Designing a minibinder against MqsR

The starting design is a 90-residue minibinder of helices, strands and loops, with no reliable predicted placement on its target, the bacterial mRNA interferase MqsR. Every structure and binding outcome here is computed, not measured.

Target sequence: MTEKRKPTYDLDAVRAWARSSRFSITGSALRSAAALGFSSPDVVTAIQTIERKHFAKSMTSYADHREWQDVYHVPSEAGLLYVKFRADLVTEFLLLSFKEKSDG

Starting binder: MSEVERLREKLMKLGVTEFGLEYIEYPEGKPDEFEIYIKLSPEVAGPDEDLRNSPINVFIKPGESLESALRRVEESLREIIRKLREKRAQ

Computed backbone of the complex, before any changes:
């Protein structure tokens, strides 16, 4: 697993994707978002608020070193969020995490 | 046979192990919603940890008919499954 301090994905593209019909999310991300009180429109709205200054890291998965995942720490009314996404061949991106940022 | 069940039968032949609608309840008066739920077979997902470990959920847009949502999801799934199998065949 490799990390870097530069975003892999263009944030404007990610915001546009979140508004599109291609927006897709893992079941785990969906459940953690719902637990925080975020409906699907709320998740989309939160993604629109992401700024470059919220960037935390970009990292590769252990299974595929070419698969970069961008992590942002995003302020919200539910606290600081851990938001992670990657590229996807068909849906353009895939939202992997949308949960409360923990200290661990 | 419902539209969802008919599509599920077709997709299960292509490497989808679970497919249907998931009802999501939200706290504090927010509207509940239905989402399309898809799980790929281990053979199709391969080493992709995200696809192996969790289903994918796709939202039905406000005002979009179930038929329209199912059509676009089917098109996307056929393409992703084809591409995943091509990648693995190399």
């Amino acid at each position: 697993m490799t990390e870097k301090r530069k975003p892999t994905y263009d944030l404007d593209a990610v915001r546009a994707w979140a508004r599109s019909s291609r927006f897709s999310i893992t079941g785990s991300a969906l459940r953690s978002a719902a637990a925080l009180g975020f409906s699907s429109p709320d998740v989309v709205t939160a993604i629109q608020t992401i700024e470059r200054k919220h960037f935390a890291k970009s990292m590769t998965s252990y299974a595929d070193h070419r698969e970069w995942q961008d992590v942002y720490h995003v302020p919200s009314e539910a606290g600081l969020l851990y938001v992670k996404f990657r590229a996807d061949l068909v849906t353009e991106f895939l939202l992997l995490s949308f949960k409360e940022k923990s200290d661990g | 046979m419902s539209e969802v069940e008919r599509l599920r039968e077709k997709l299960m032949k292509l490497g989808v192990t679970e497919f249907g609608l998931e009802y999501i309840e939200y706290p504090e008066g927010k509207p509940d919603e239905f989402e399309i739920y898809i799980k790929l077979s281990p053979e199709v997902a391969g080493p992709d940890e995200d696809l192996r470990n969790s289903p994918i959920n796709v939202f039905i847009k406000p005002g979009e008919s179930l038929e329209s949502a199912l059509r676009r999801v089917e098109e996307s799934l056929r393409e992703i499954i084809r591409k995943l199998r091509e990648k693995r065949a190399q």

Each trial changes the best binder so far, called the reference, and is compared with it.

What happens with P27F in a binder loop, plus E79Y and K87I in the second helix? The variant is predicted to bind worse. All three add hydrophobic surface, but neither design docks convincingly, so contacts cannot explain the result.

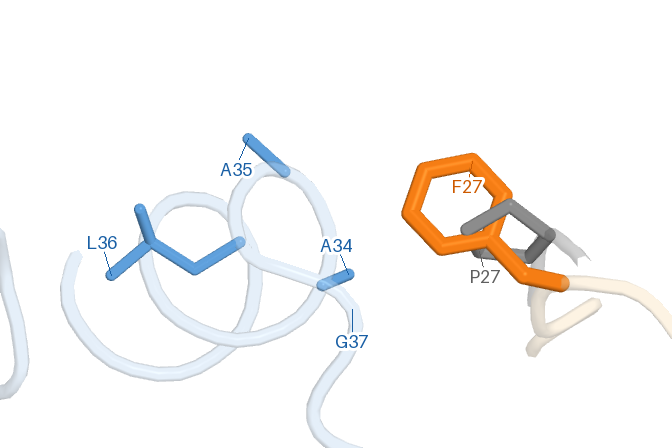
P27F near target A34, A35, L36 and G37, with the old side chain gray, the new one orange and the target's residues blue. These views use one predicted model apiece and draw its polar contacts as dashes; only those that persist from model to model count as bonds in the text.

How about K30V and D48E in loops, with E33G in the second strand? Predicted binding is worse. Glycine often destabilizes a strand, which may contribute, though the binder's placement remains unsettled.

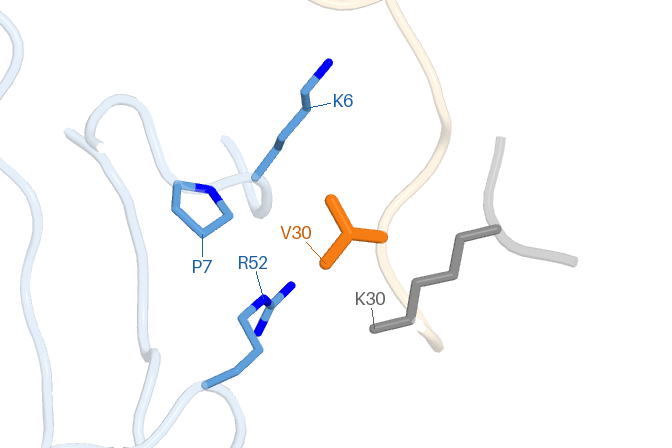
K30V with target K6, P7 and R52, the old binder laid onto the new pose.

Does the loop change E25P make a difference? It is predicted to bind about as well as the reference and is not kept. Trading a negative charge for a stiffer backbone leaves the docking uncertain.

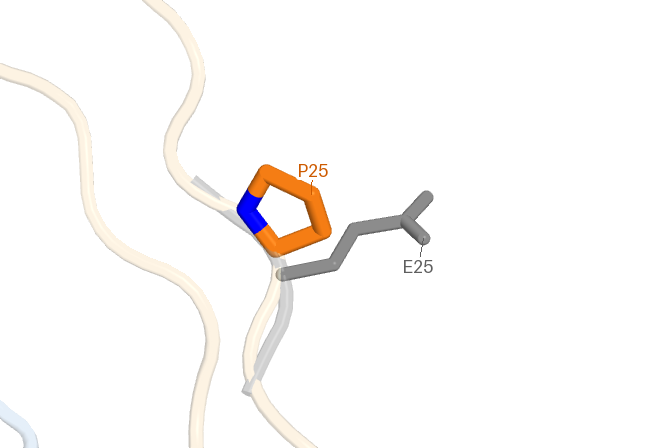
E25P, with no target residue near enough to draw.

What if E33L in the second strand joins the loop changes D50G and S54L? This design is predicted to bind worse. It gives up three polar side chains, and there is no dependable interface to show which loss matters.

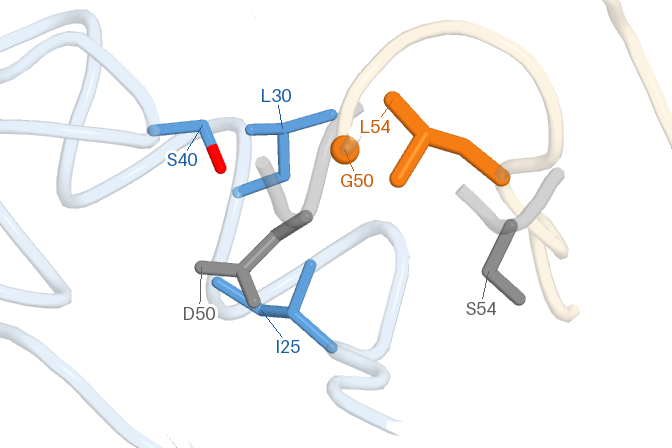
D50G and S54L with target I25, L30 and S40, the old binder laid onto the new pose.

How does the binder fare with E49Y, L51A and P55E, all in one loop? It is predicted to bind worse. Losing proline may loosen the loop, but without a clear binding mode that is a guess.

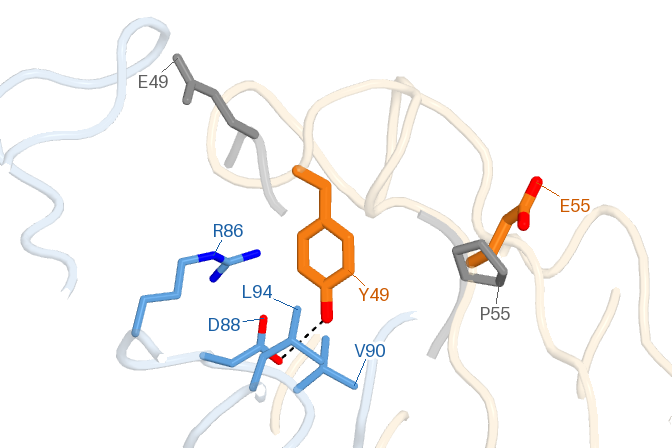
E49Y and P55E with target R86, D88, V90 and L94, the old binder laid onto the new pose.

And with D48Y, E49M and P55W in that loop? Again the prediction is worse binding. Bulky, uncharged side chains replace two acids and a proline, and the binder finds no definite site.

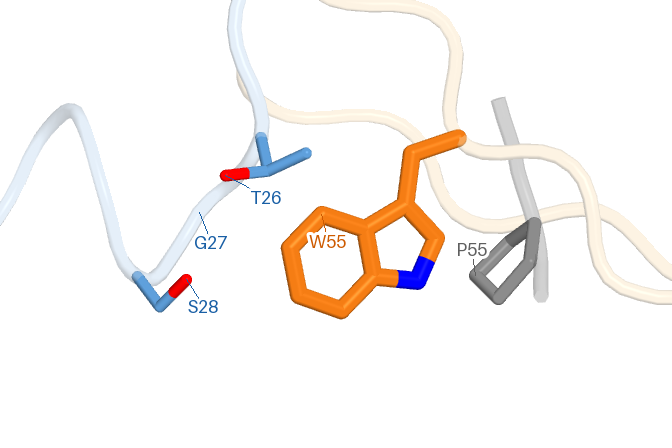
P55W with target T26, G27 and S28, the old binder laid onto the new pose.

What does F59V do in the third strand? The variant is predicted to bind worse. Valine generally suits strands, so the missing aromatic ring may be the cost, although no trustworthy contacts confirm it.

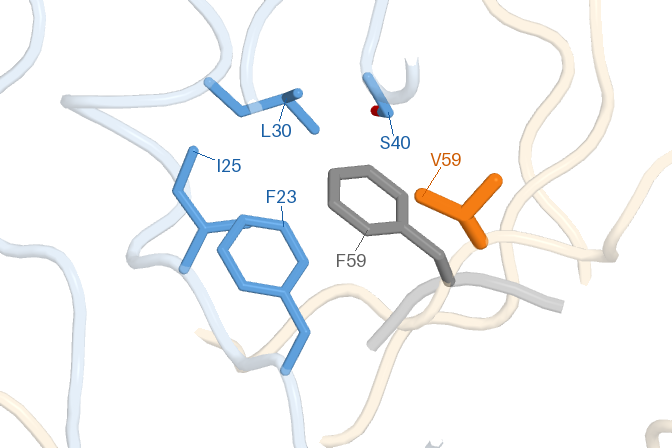
F59V with target F23, I25, L30 and S40.

What about N57R on the same strand? This too is predicted to bind worse. Arginine's length or charge may fit poorly here, but the placement is too doubtful to say.

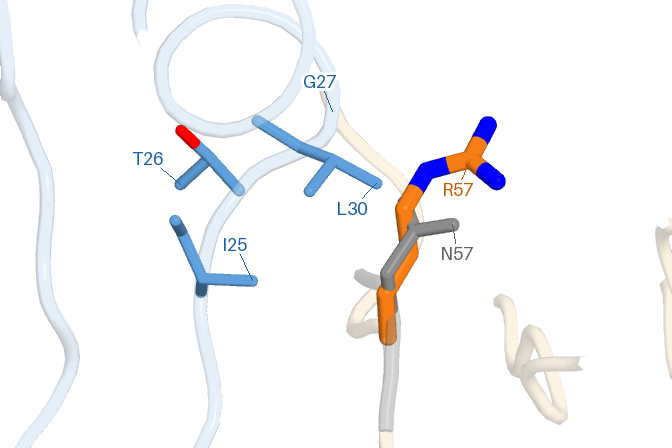
N57R with target I25, T26, G27 and L30.

Where do I24F in the first strand and E33R and E35Q in the second lead? They lead to worse predicted binding. The strands gain a ring and become more positive, with no settled interface to interpret. The starting design is still the reference.

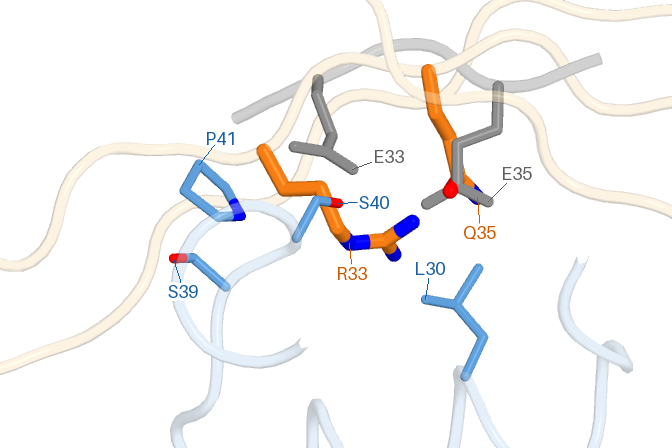
E33R and E35Q with target L30, S39, S40 and P41.

What does E35F do by itself in the second strand? The design is predicted to bind better and becomes the reference. The binder now takes a definite position, with F35 resting against target L30. A nonpolar ring probably suits that leucine better than a charged glutamate does. The glutamine tried earlier also removes the charge, but it is polar and comes with other changes.

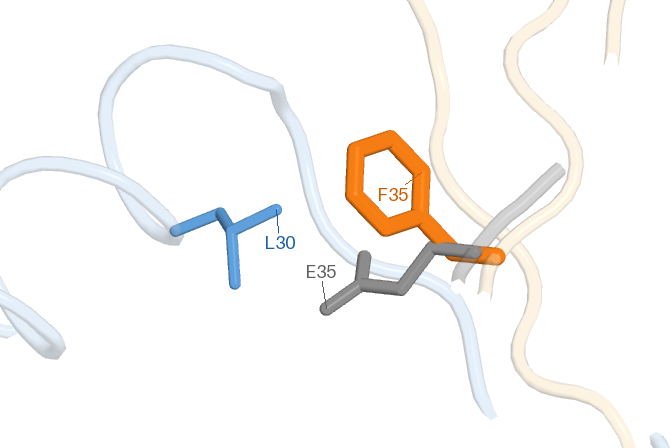
E35F beside target L30.

With F35 in place, what follows from the loop changes K30E, E49L and P55N? The variant is predicted to bind far worse and is dropped. In the reference, binder K30 forms a salt bridge with target D42 and hydrogen bonds to the backbone of target G37. Binder E49 grazes target A63, while binder P55 shares a backbone hydrogen bond with target G27. The variant no longer docks reliably. A glutamate repelled by target D42 is a plausible cause, though K30E is not tested alone.

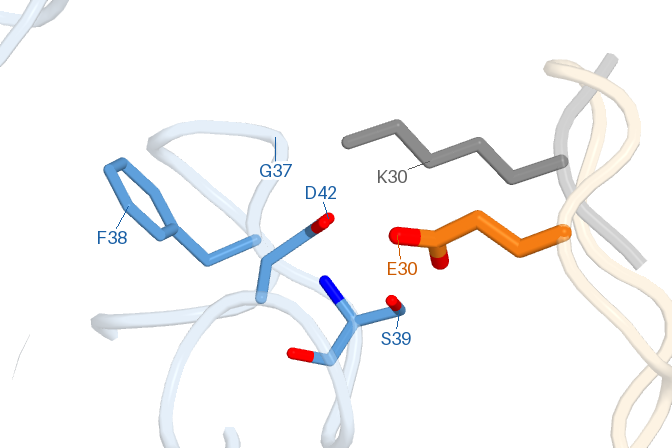
K30E with target G37, F38, S39 and D42, the variant laid onto the earlier design's pose.

How do N57V in the third strand and S54N and K61S in its flanking loops turn out? They are predicted to bind far better, and all three enter the reference. Binder V57 keeps the backbone pairing with target I25 and the contact with target L30, exchanging asparagine's side-chain hydrogen bond to I25 for packing against it. Valine plausibly suits both the strand and this hydrophobic patch.

Binder S54 hydrogen bonds to the backbone of target G27 and S28, whereas N54 bonds to the backbone and side chain of S28 and lies against target T26. Shortening binder K61 to serine leaves only a glancing contact with target S21. Elsewhere, binder D50 gains a salt bridge with target R86, binder I56 meets target L94, and binder P47 eases away from target A63. The gain cannot be assigned to any one change.

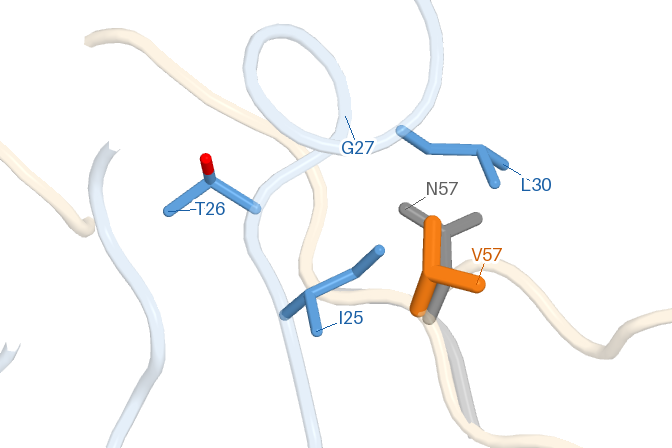
N57V with target I25, T26, G27 and L30.

What comes of E49N and L51V in a loop, with F59Q in the third strand? Predicted binding is far worse, so the reference stays. There, binder E49 rests on target A63, and binder L51 brushes target R86 and L94. Binder F59 nestles among target F23, I25, L30 and S40. The variant has no clear placement. Polar glutamine is probably a poor substitute on this largely hydrophobic surface, a reading consistent with F59V, although the loop changes may contribute.

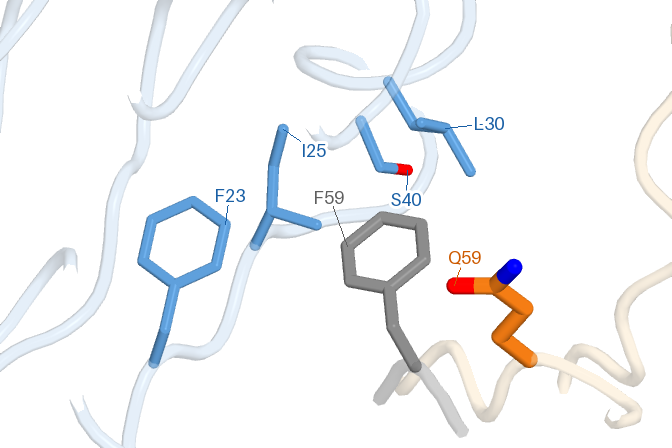
F59Q with target F23, I25, L30 and S40.

What about E49D in the loop, I56A in the third strand and S76D in the second helix? This set is predicted to bind far worse and is discarded. The shorter D49 loses steady contact with target A63. Binder I56 sits against target L94, but A56 only skims target I25. Binder D76 presses on target V90, which the serine hardly reaches. Lost packing and a charge against a nonpolar side chain could both be costly.

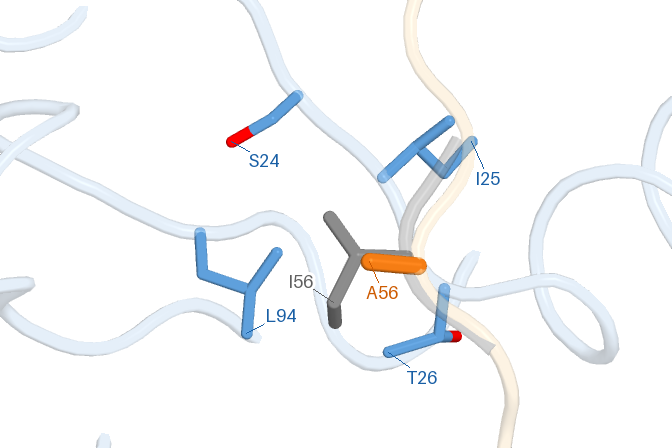
I56A with target S24, I25, T26 and L94.

What is the effect of the loop changes D32P, P47L and P55L? The design is predicted to bind better and takes over as the reference. Contacts at these binder positions do not explain why: before and after, position 32 has no steady partner, 47 grazes target A63, and 55 pairs its backbone with target G27. Nearby, binder D50 gains a hydrogen bond to target Q69 and binder N54 gains one to the backbone of target G27, while binder I56 loses its packing on target L94. The altered prolines may let the loops settle differently.

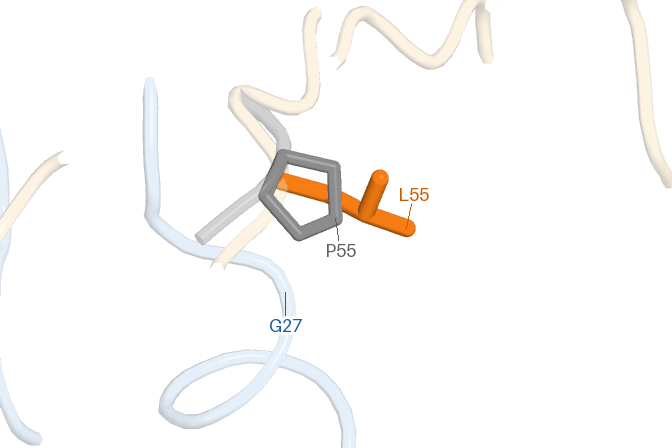
P55L beside target G27.

How do K30E and D50N in loops, with K83S in the second helix, affect the design? It is predicted to bind far worse, and the reference stands. In the reference, binder K30 engages target D42 and G37, and binder K83 lies against target L89. Binder D50 forms a salt bridge with target R86, hydrogen bonds to target Q69 and contacts target L96. The variant loses its defined position. Disrupting the charge pairs is a likely reason, but the three changes cannot be separated.

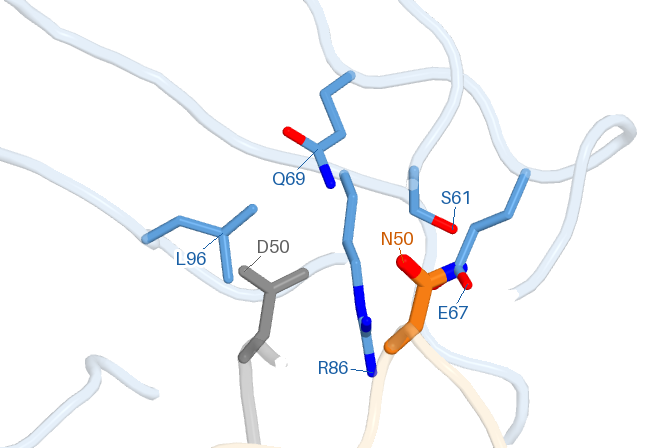
D50N with target S61, E67, Q69, R86 and L96, the variant laid onto the earlier design's pose.

The best design overall carries D32P, E35F, P47L, S54N, P55L, N57V and K61S. It is predicted to bind far better than the start, with a confidently modelled interface.

Final binder: MSEVERLREKLMKLGVTEFGLEYIEYPEGKPPEFFIYIKLSPEVAGLDEDLRNNLIVVFISPGESLESALRRVEESLREIIRKLREKRAQ

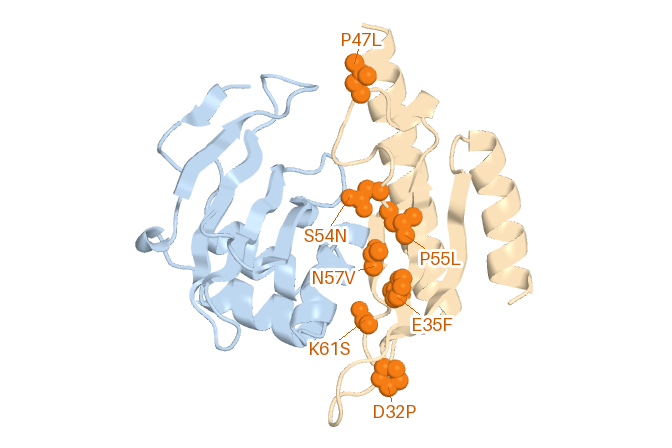
The whole final complex, with the target pale blue, the binder pale orange and side chains that differ from the start as orange spheres.

What, then, does MqsR want from a binder? The predictions favor hydrophobic cover around target I25 and L30, supplied by aromatic rings at binder positions 35 and 59 and branched side chains at 24 and 57. Of the changes kept, only E35F shows its benefit alone. Backbone hydrogen bonds from binder 57 and 55 to target I25 and G27 align this patch, and a polar asparagine at binder 54 reaches target S28.

Around that center, the predictions favor complementary charges: binder K30 with target D42, binder D48 and D50 with target R86, and binder K87 with target D64. Binder E33 hydrogen bonds to target S40, and the second helix rests on target L89 and V90. The predictions argue against shrinking binder F59 or placing arginine at 57. More tentatively, because these changes come in groups, they also disfavor reversing the charge at binder 30, neutralizing 50, trimming 56 to alanine or placing an acid at 76.